Tuning a minibinder against a DjlA domain protein

We start with a helical minibinder of 94 residues, which lays its third helix against the target, flanked by its second and fourth. The target is a co-chaperone DjlA N-terminal domain-containing protein from Alphaproteobacteria, or possibly one domain of it.

Target sequence: MLDKILSLLQDGPKAPPVATVASGDAKQVAAAALMVEAARLDRDFDDGERATITRVVKEQFGLTDDAANDLVDVAEQRQKANYSNMAFINIVANSFDESEKKDLLKMLWAVALADGSLHKFEEHLVNHVAKQLGLSADDTAAAKEAAKG

Starting design: SKEEELFAQQKAIINELKRIIREDLASGKSPVPEELRQLLQELDEVDENDRDGVVYVIAKIHYILKELLKESKSPILKKLYELVKKEVKKVEAQ

Folding the sequences together gives this model.
């Protein structure tokens, strides 16, 4: 299952040129792709939403500016090329621990709240992801408050 | 209740989308069979008891159909898009 998911992420319309960006770590790409999806459910993906996602992944994954931008580029391409809503969630479920899953919810909330308003589809996406990862409503609410932060 | 009626309508739209897609693929002459199989996979993965998942997949199908219609003039994609667009507008109006 994980190998198949990794193949789907790598076999998109041109494998990313920098393995070190992903460091063989499909979970970072999957997390970033979910954030791109959250941004797109609201409207077209714009520079402001991209900047938010880039900052969030840079801070959370300890990346350089260049690595964070490359990660978001790969995630954007993978999100466009792969319409399966479970592919990215399954990678996260199989590769993140409990603490990392809660951090992902915080990152998703940060993207959803970035323009100062919460849209219905982004809220449903975050709640859906939380359920798929086995996180409680309390965990989801705590992540939301932490993202406002 | 009003919330139960909205959820029922959302599930009904998902089932109608699946029905249309399956019928077109079964014809053996679909102009866009790979696109329809991808959409069907998304729709089939939805847990009908997951309210958040149901709303989320409707939004995703809307986005995917909007992107596909930029590159294809297929009447089947347009039919699916118009169905899902109505439901998306209801959610946006809440």
């Amino acid at each position: 299952m994980l190998d198949k998911i990794l193949s789907l992420l790598q076999d998109g319309p041109k494998a990313p040129p920098v393995a070190t960006v992903a460091s063989g770590d499909a979970k970072q790409v999957a997390a970033a792709a979910l954030m791109v999806e959250a941004a797109r459910l609201d409207r077209d993906f714009d520079d402001g939403e991209r900047a938010t996602i880039t900052r969030v992944v840079k801070e959370q994954f300890g990346l350089t500016d260049d690595a964070a931008n490359d990660l978001v580029d790969v995630a954007e391409q993978r999100q466009k090329a792969n319409y399966s809503n479970m592919a990215f969630i399954n990678i996260v479920a199989n590769s993140f621990d409990e603490s990392e899953k809660k951090d992902l919810l915080k990152m998703l909330w940060a993207v959803a709240l970035a323009d100062g308003s919460l849209h219905k589809f982004e809220e449903h996406l975050v709640n859906h992801v939380a359920k798929q990862l086995g996180l409680s409503a309390d965990d989801t609410a705590a992540a939301k408050e932490a993202a406002k932060g | 209740s009003k919330e139960e009626e909205l959820f029922a309508q959302q599930k009904a739209i998902i089932n109608e989308l699946k029905r249309i897609i399956r019928e077109d693929l079964a014809s053996g002459k679909s102009p866009v069979p790979e696109e329809l199989r991808q959409l069907l996979q998304e729709l089939d993965e939805v847990d009908e008891n997951d309210r958040d998942g149901v709303v989320y997949v409707i939004a995703k199908i809307h986005y995917i159909l909007k992107e596909l219609l930029k590159e294809s003039k297929s009447p089947i994609l347009k039919k699916l898009y118009e169905l899902v667009k109505k439901e998306v507008k209801k959610v946006e109006a809440q």

In the middle of the interface, binder Y56 lies among target E37, L41, N85, L125 and H128. Binder D50 and D52 meet target H128 and K131, while other binder side chains gather around two target rings, Y83 and F121. Every structure and change in binding here comes from computation, with nothing measured.

Round 1. We begin with D to T at position 52 and V to Y at position 91, and the pair ranks worse than the start. On helix 3, D52 hydrogen-bonds to target H124 and N127, packs against these and H128, and forms a salt bridge with K131. Threonine keeps only the H124 bond. On helix 4, the tyrosine adds contacts with target K120 and H124, apparently too little to compensate.

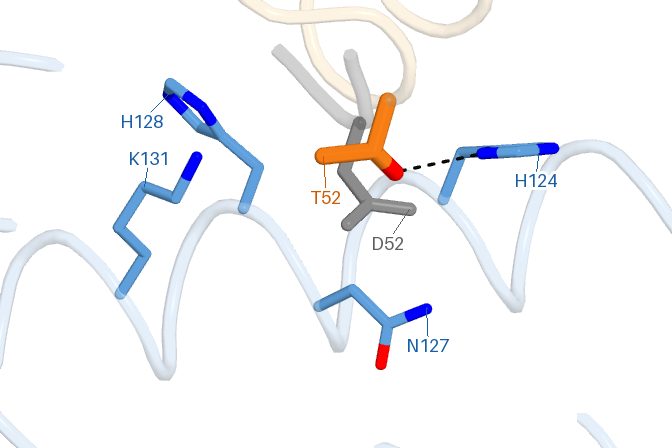
D to T at position 52 beside target H124, N127, H128 and K131, with the old side chain gray, the new one orange and the target's residues blue. Dashes in these pictures mark polar contacts in a single prediction; a bond that most other predictions lack is treated as absent in the text.

Round 2. D to T at position 52, now alone, ranks far worse than the start. Threonine rests against target H124, N127 and H128 without the hydrogen bonds or the salt bridge, and binder D50 loses its bond to target H128. The comparison suggests that Y91 softens the damage in round 1.

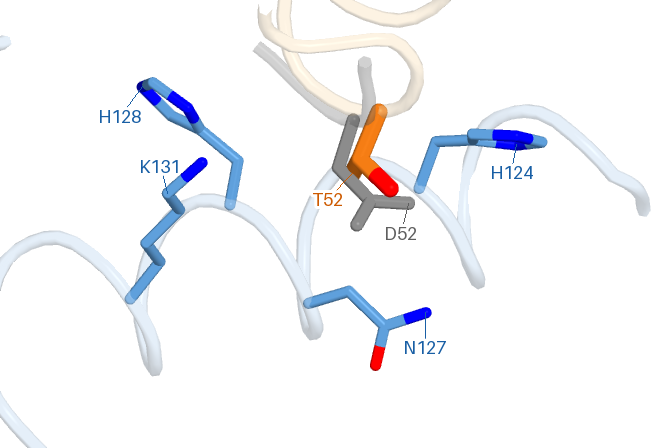
D to T at position 52, with target H124, N127, H128 and K131.

Round 3. D to E at position 50, A to Q at position 59 and V to R at position 91 are together predicted to be damaging. In the loop, E50 gains a hydrogen bond to target Q132 but lacks aspartate's salt bridge to K131. Q59 still touches target F121, whereas R91 leaves that ring to bond with target H124, and binder E92 leaves it too. We cannot single out one substitution.

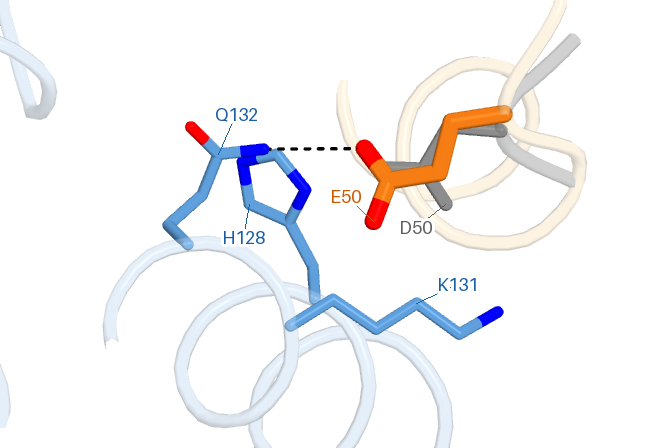
D to E at position 50, near target H128, K131 and Q132.

Round 4. With D to S at position 52, the design ranks worse. Serine holds on to target H124 but gives up N127, H128 and K131. The surviving hydrogen bond may be why it costs less than threonine alone, although a neutral hydroxyl cannot replace a charge pair.

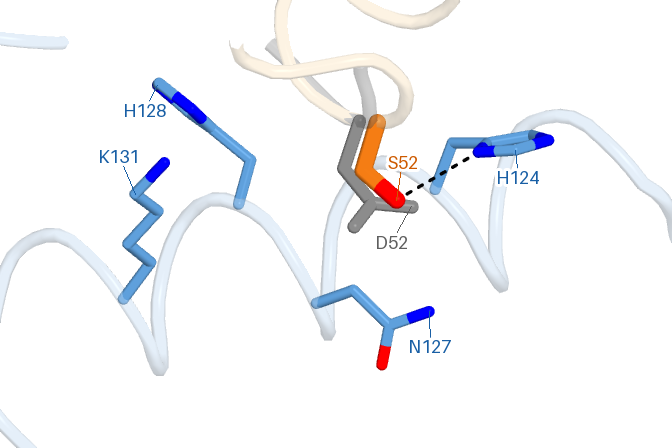
D to S at position 52, facing target H124, N127, H128 and K131.

Round 5. E to D at position 67 ranks better and gives us a new running best. The glutamate on helix 3 has no steady partner on the target, while aspartate forms a salt bridge with target R40. The charge is the same, so the gain probably comes from where the shorter side chain places it.

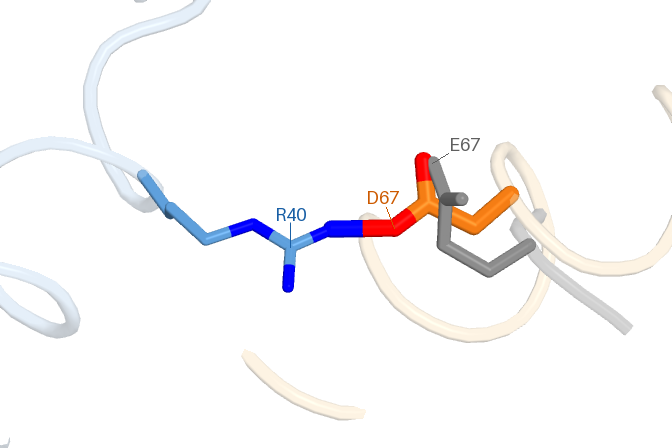
E to D at position 67, with target R40.

Round 6. Next come E to V at position 42 and A to G at position 59, which rank far better and join D67 in the running best. On helix 2, valine keeps glutamate's packing against target Y83 and S84 without its bond to the S84 backbone, and binder L39 now reaches Y83 as well. Alanine at 59 rests on target F121, whereas glycine only grazes F121 and L41. A more hydrophobic surface may suit Y83, and glycine may let helix 3 settle closer, but their contributions are not separated.

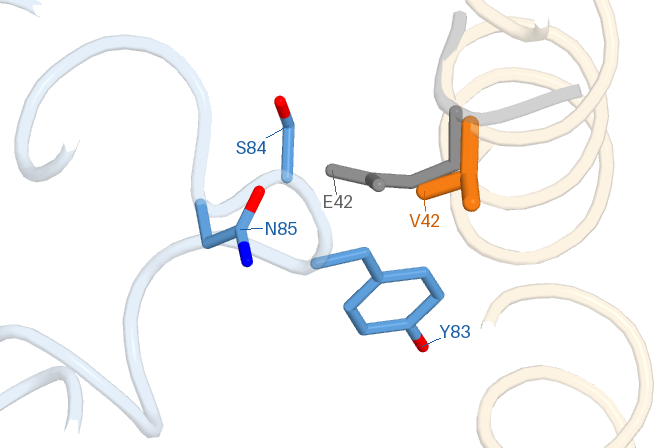
E to V at position 42, alongside target Y83, S84 and N85.

Round 7. E to T at position 45 with Y to S at position 63 ranks far worse than the running best. There, E45 bonds to target S84 and touches M86, while Y63 bonds to target E37 and Q79 and lies against R40 and L41. The replacements barely brush S84 and R40, respectively. Both seem too short for the job.

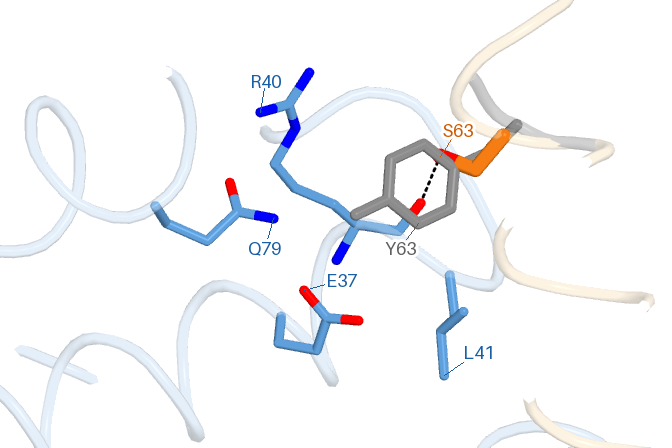
Y to S at position 63, among target E37, R40, L41 and Q79.

Round 8. D to T at position 50 and G to I at position 59 are predicted to be severely damaging. Threonine touches target K131 but forfeits the salt bridge and the H128 hydrogen bond. Isoleucine reaches target F121, yet binder V55 loses that ring, and binder D52 loses its own salt bridge. Lost charge and added bulk may both contribute.

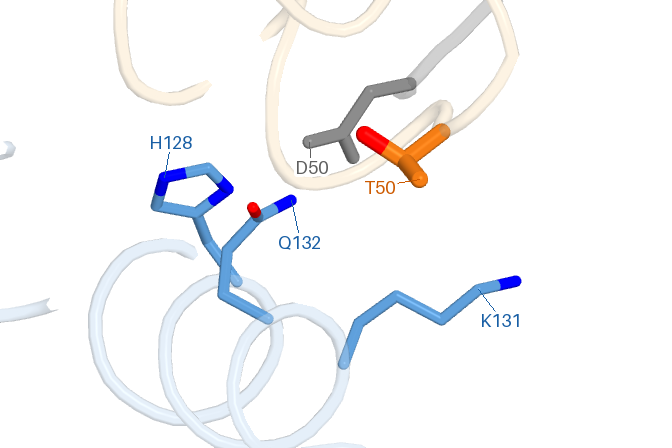
D to T at position 50, with target H128, K131 and Q132.

Round 9. Combining E to S at position 45 with D to S at position 52 gives a design that ranks worse. S45 loses glutamate's contacts with target S84 and M86. S52 retains its packing and the bond to target H124, but lacks the N127 bond and K131 salt bridge, echoing round 4.

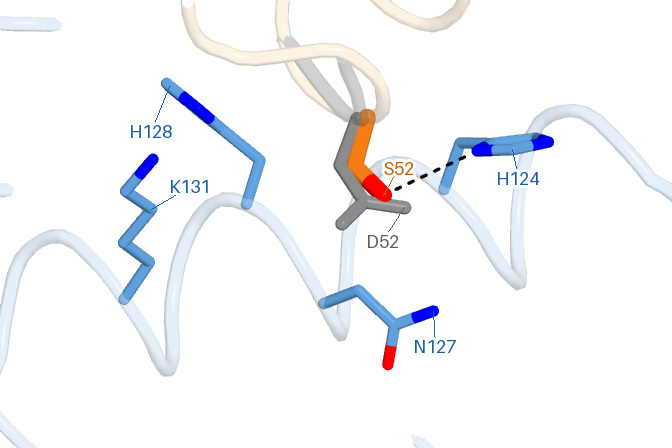
D to S at position 52, beside target H124, N127, H128 and K131.

Round 10. Q to K at position 38 and V to A at position 55 are predicted to be tolerated, ranking about level, so the running best stays. Lysine lies against target Y83 as glutamine does. Alanine keeps target H124 but loses F121. New bonds from binder V42 and E45 to target N85 may balance losses elsewhere, including binder Y56's bond to that residue.

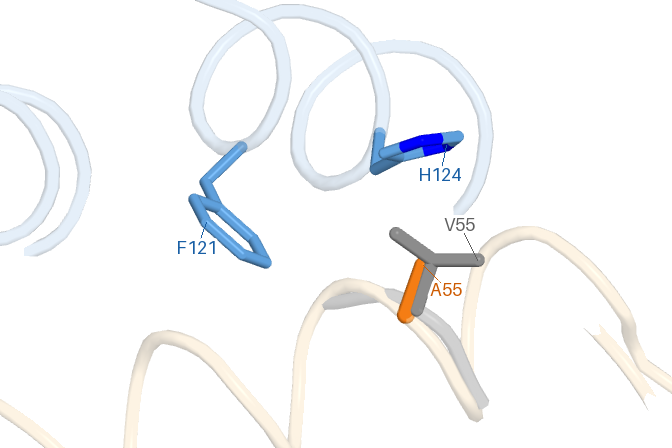
V to A at position 55, with target F121 and H124.

Round 11. D to E at position 24, with Q to K at position 38, ranks about the same and is not carried forward. Position 24, on helix 1, makes no steady target contact with either acid. Lysine again preserves the packing on target Y83, which may explain why so little changes.

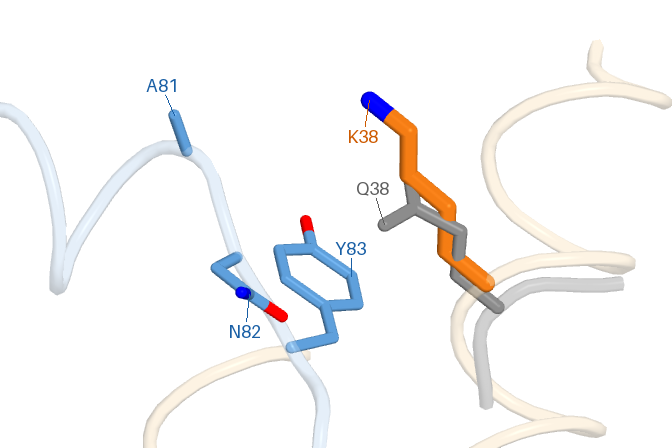
Q to K at position 38, near target A81, N82 and Y83.

Round 12. G to V at position 59 ranks worse. Valine gains target F121, but binder V55 loses it, binder Y56 comes off target H128, and binder D52 loses its salt bridge. The resemblance to round 8 suggests that a branched side chain here props helix 3 away from its other partners.

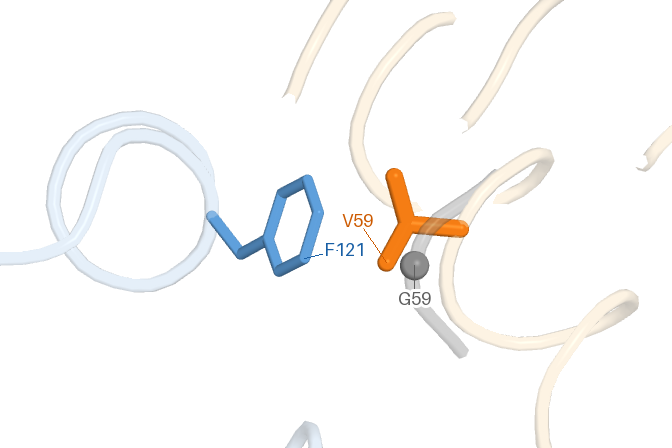
G to V at position 59, next to target F121.

Round 13. E to S at position 35 is predicted to be neutral, and the running best is unchanged. This helix 2 glutamate only skims target Y83, and serine makes no lasting contact, so there seems to be little to lose.

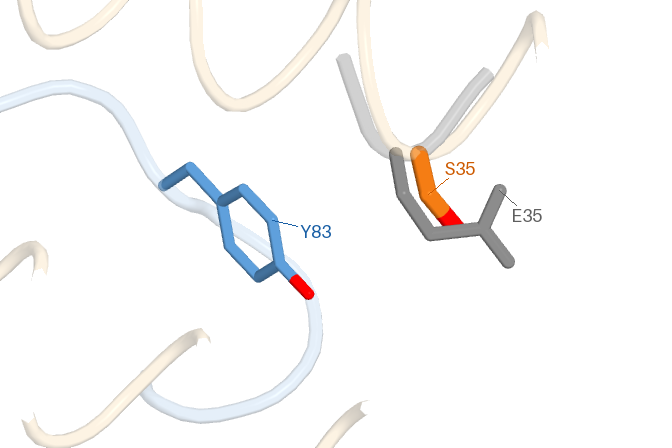
E to S at position 35, with target Y83.

Round 14. For D to L at position 52, the design ranks far worse. Leucine still lies against target H124 and N127, but its side chain can form neither hydrogen bonds nor a salt bridge. As in round 2, packing alone appears inadequate on this polar patch.

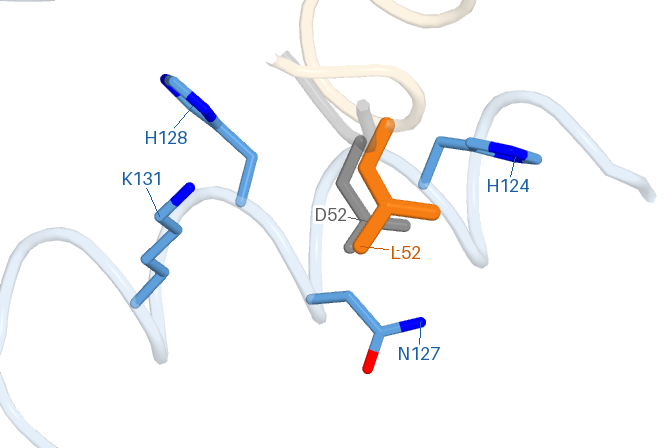
D to L at position 52, facing target H124, N127, H128 and K131.

Round 15. Q to R at position 38, K to A at position 60 and L to E at position 68 are together predicted to be advantageous, and all enter the running best. Arginine keeps target Y83 and adds a bond to the backbone of target A81. E68 packs against Y83 and hydrogen-bonds to it, where leucine hardly reaches. Alanine gives up lysine's salt bridge to target E37 and its Y83 contacts. The gains may outweigh that loss, though no substitution is tested alone.

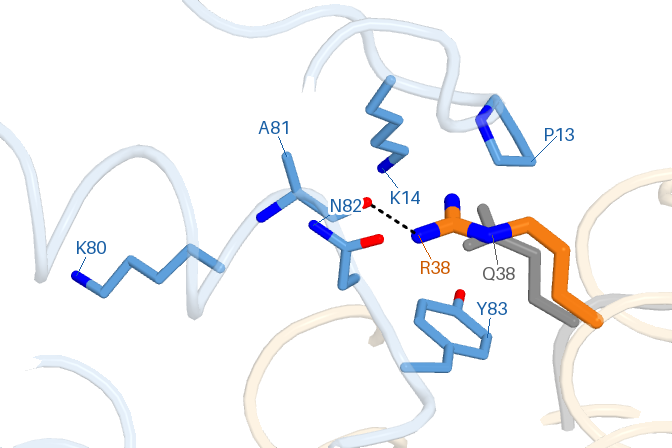
Q to R at position 38, with target residues including K80, A81, N82 and Y83.

The best design overall is that of round 15, which ranks far better than the start and has a confidently predicted interface. It carries R38, V42, G59, A60, D67 and E68.

Final design: SKEEELFAQQKAIINELKRIIREDLASGKSPVPEELRRLLQVLDEVDENDRDGVVYVIGAIHYILKDELKESKSPILKKLYELVKKEVKKVEAQ

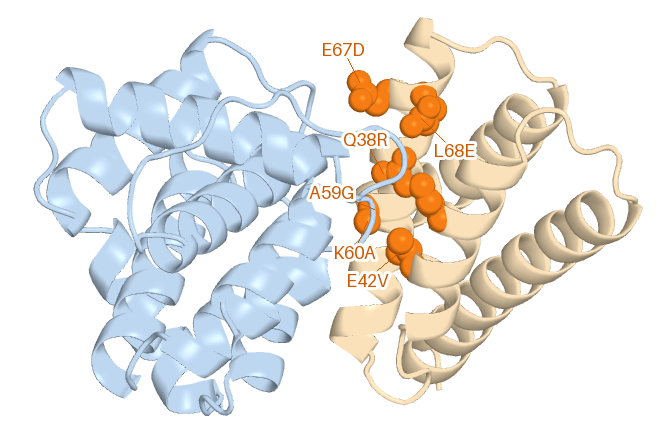
The final complex, with the target pale blue, the binder pale orange and side chains that differ from the start as orange spheres.

So what does this target want? The predictions favor aspartates at binder positions 52 and 67, and probably 50, to meet target K131 and R40. They favor designs with tyrosines at 56 and 63 spread over target E37 and L41, although Y56 is never varied. Around target Y83 and S84, the preferred combination mixes hydrophobic binder L39 and V42 with the longer, hydrogen-bonding R38, E45 and E68. Target F121 is covered by binder V55, I58, V88 and V91, with glycine at 59 seemingly leaving room. The predictions argue against removing the charge at 52, placing a branched side chain at 59, or shortening 45 and 63 together.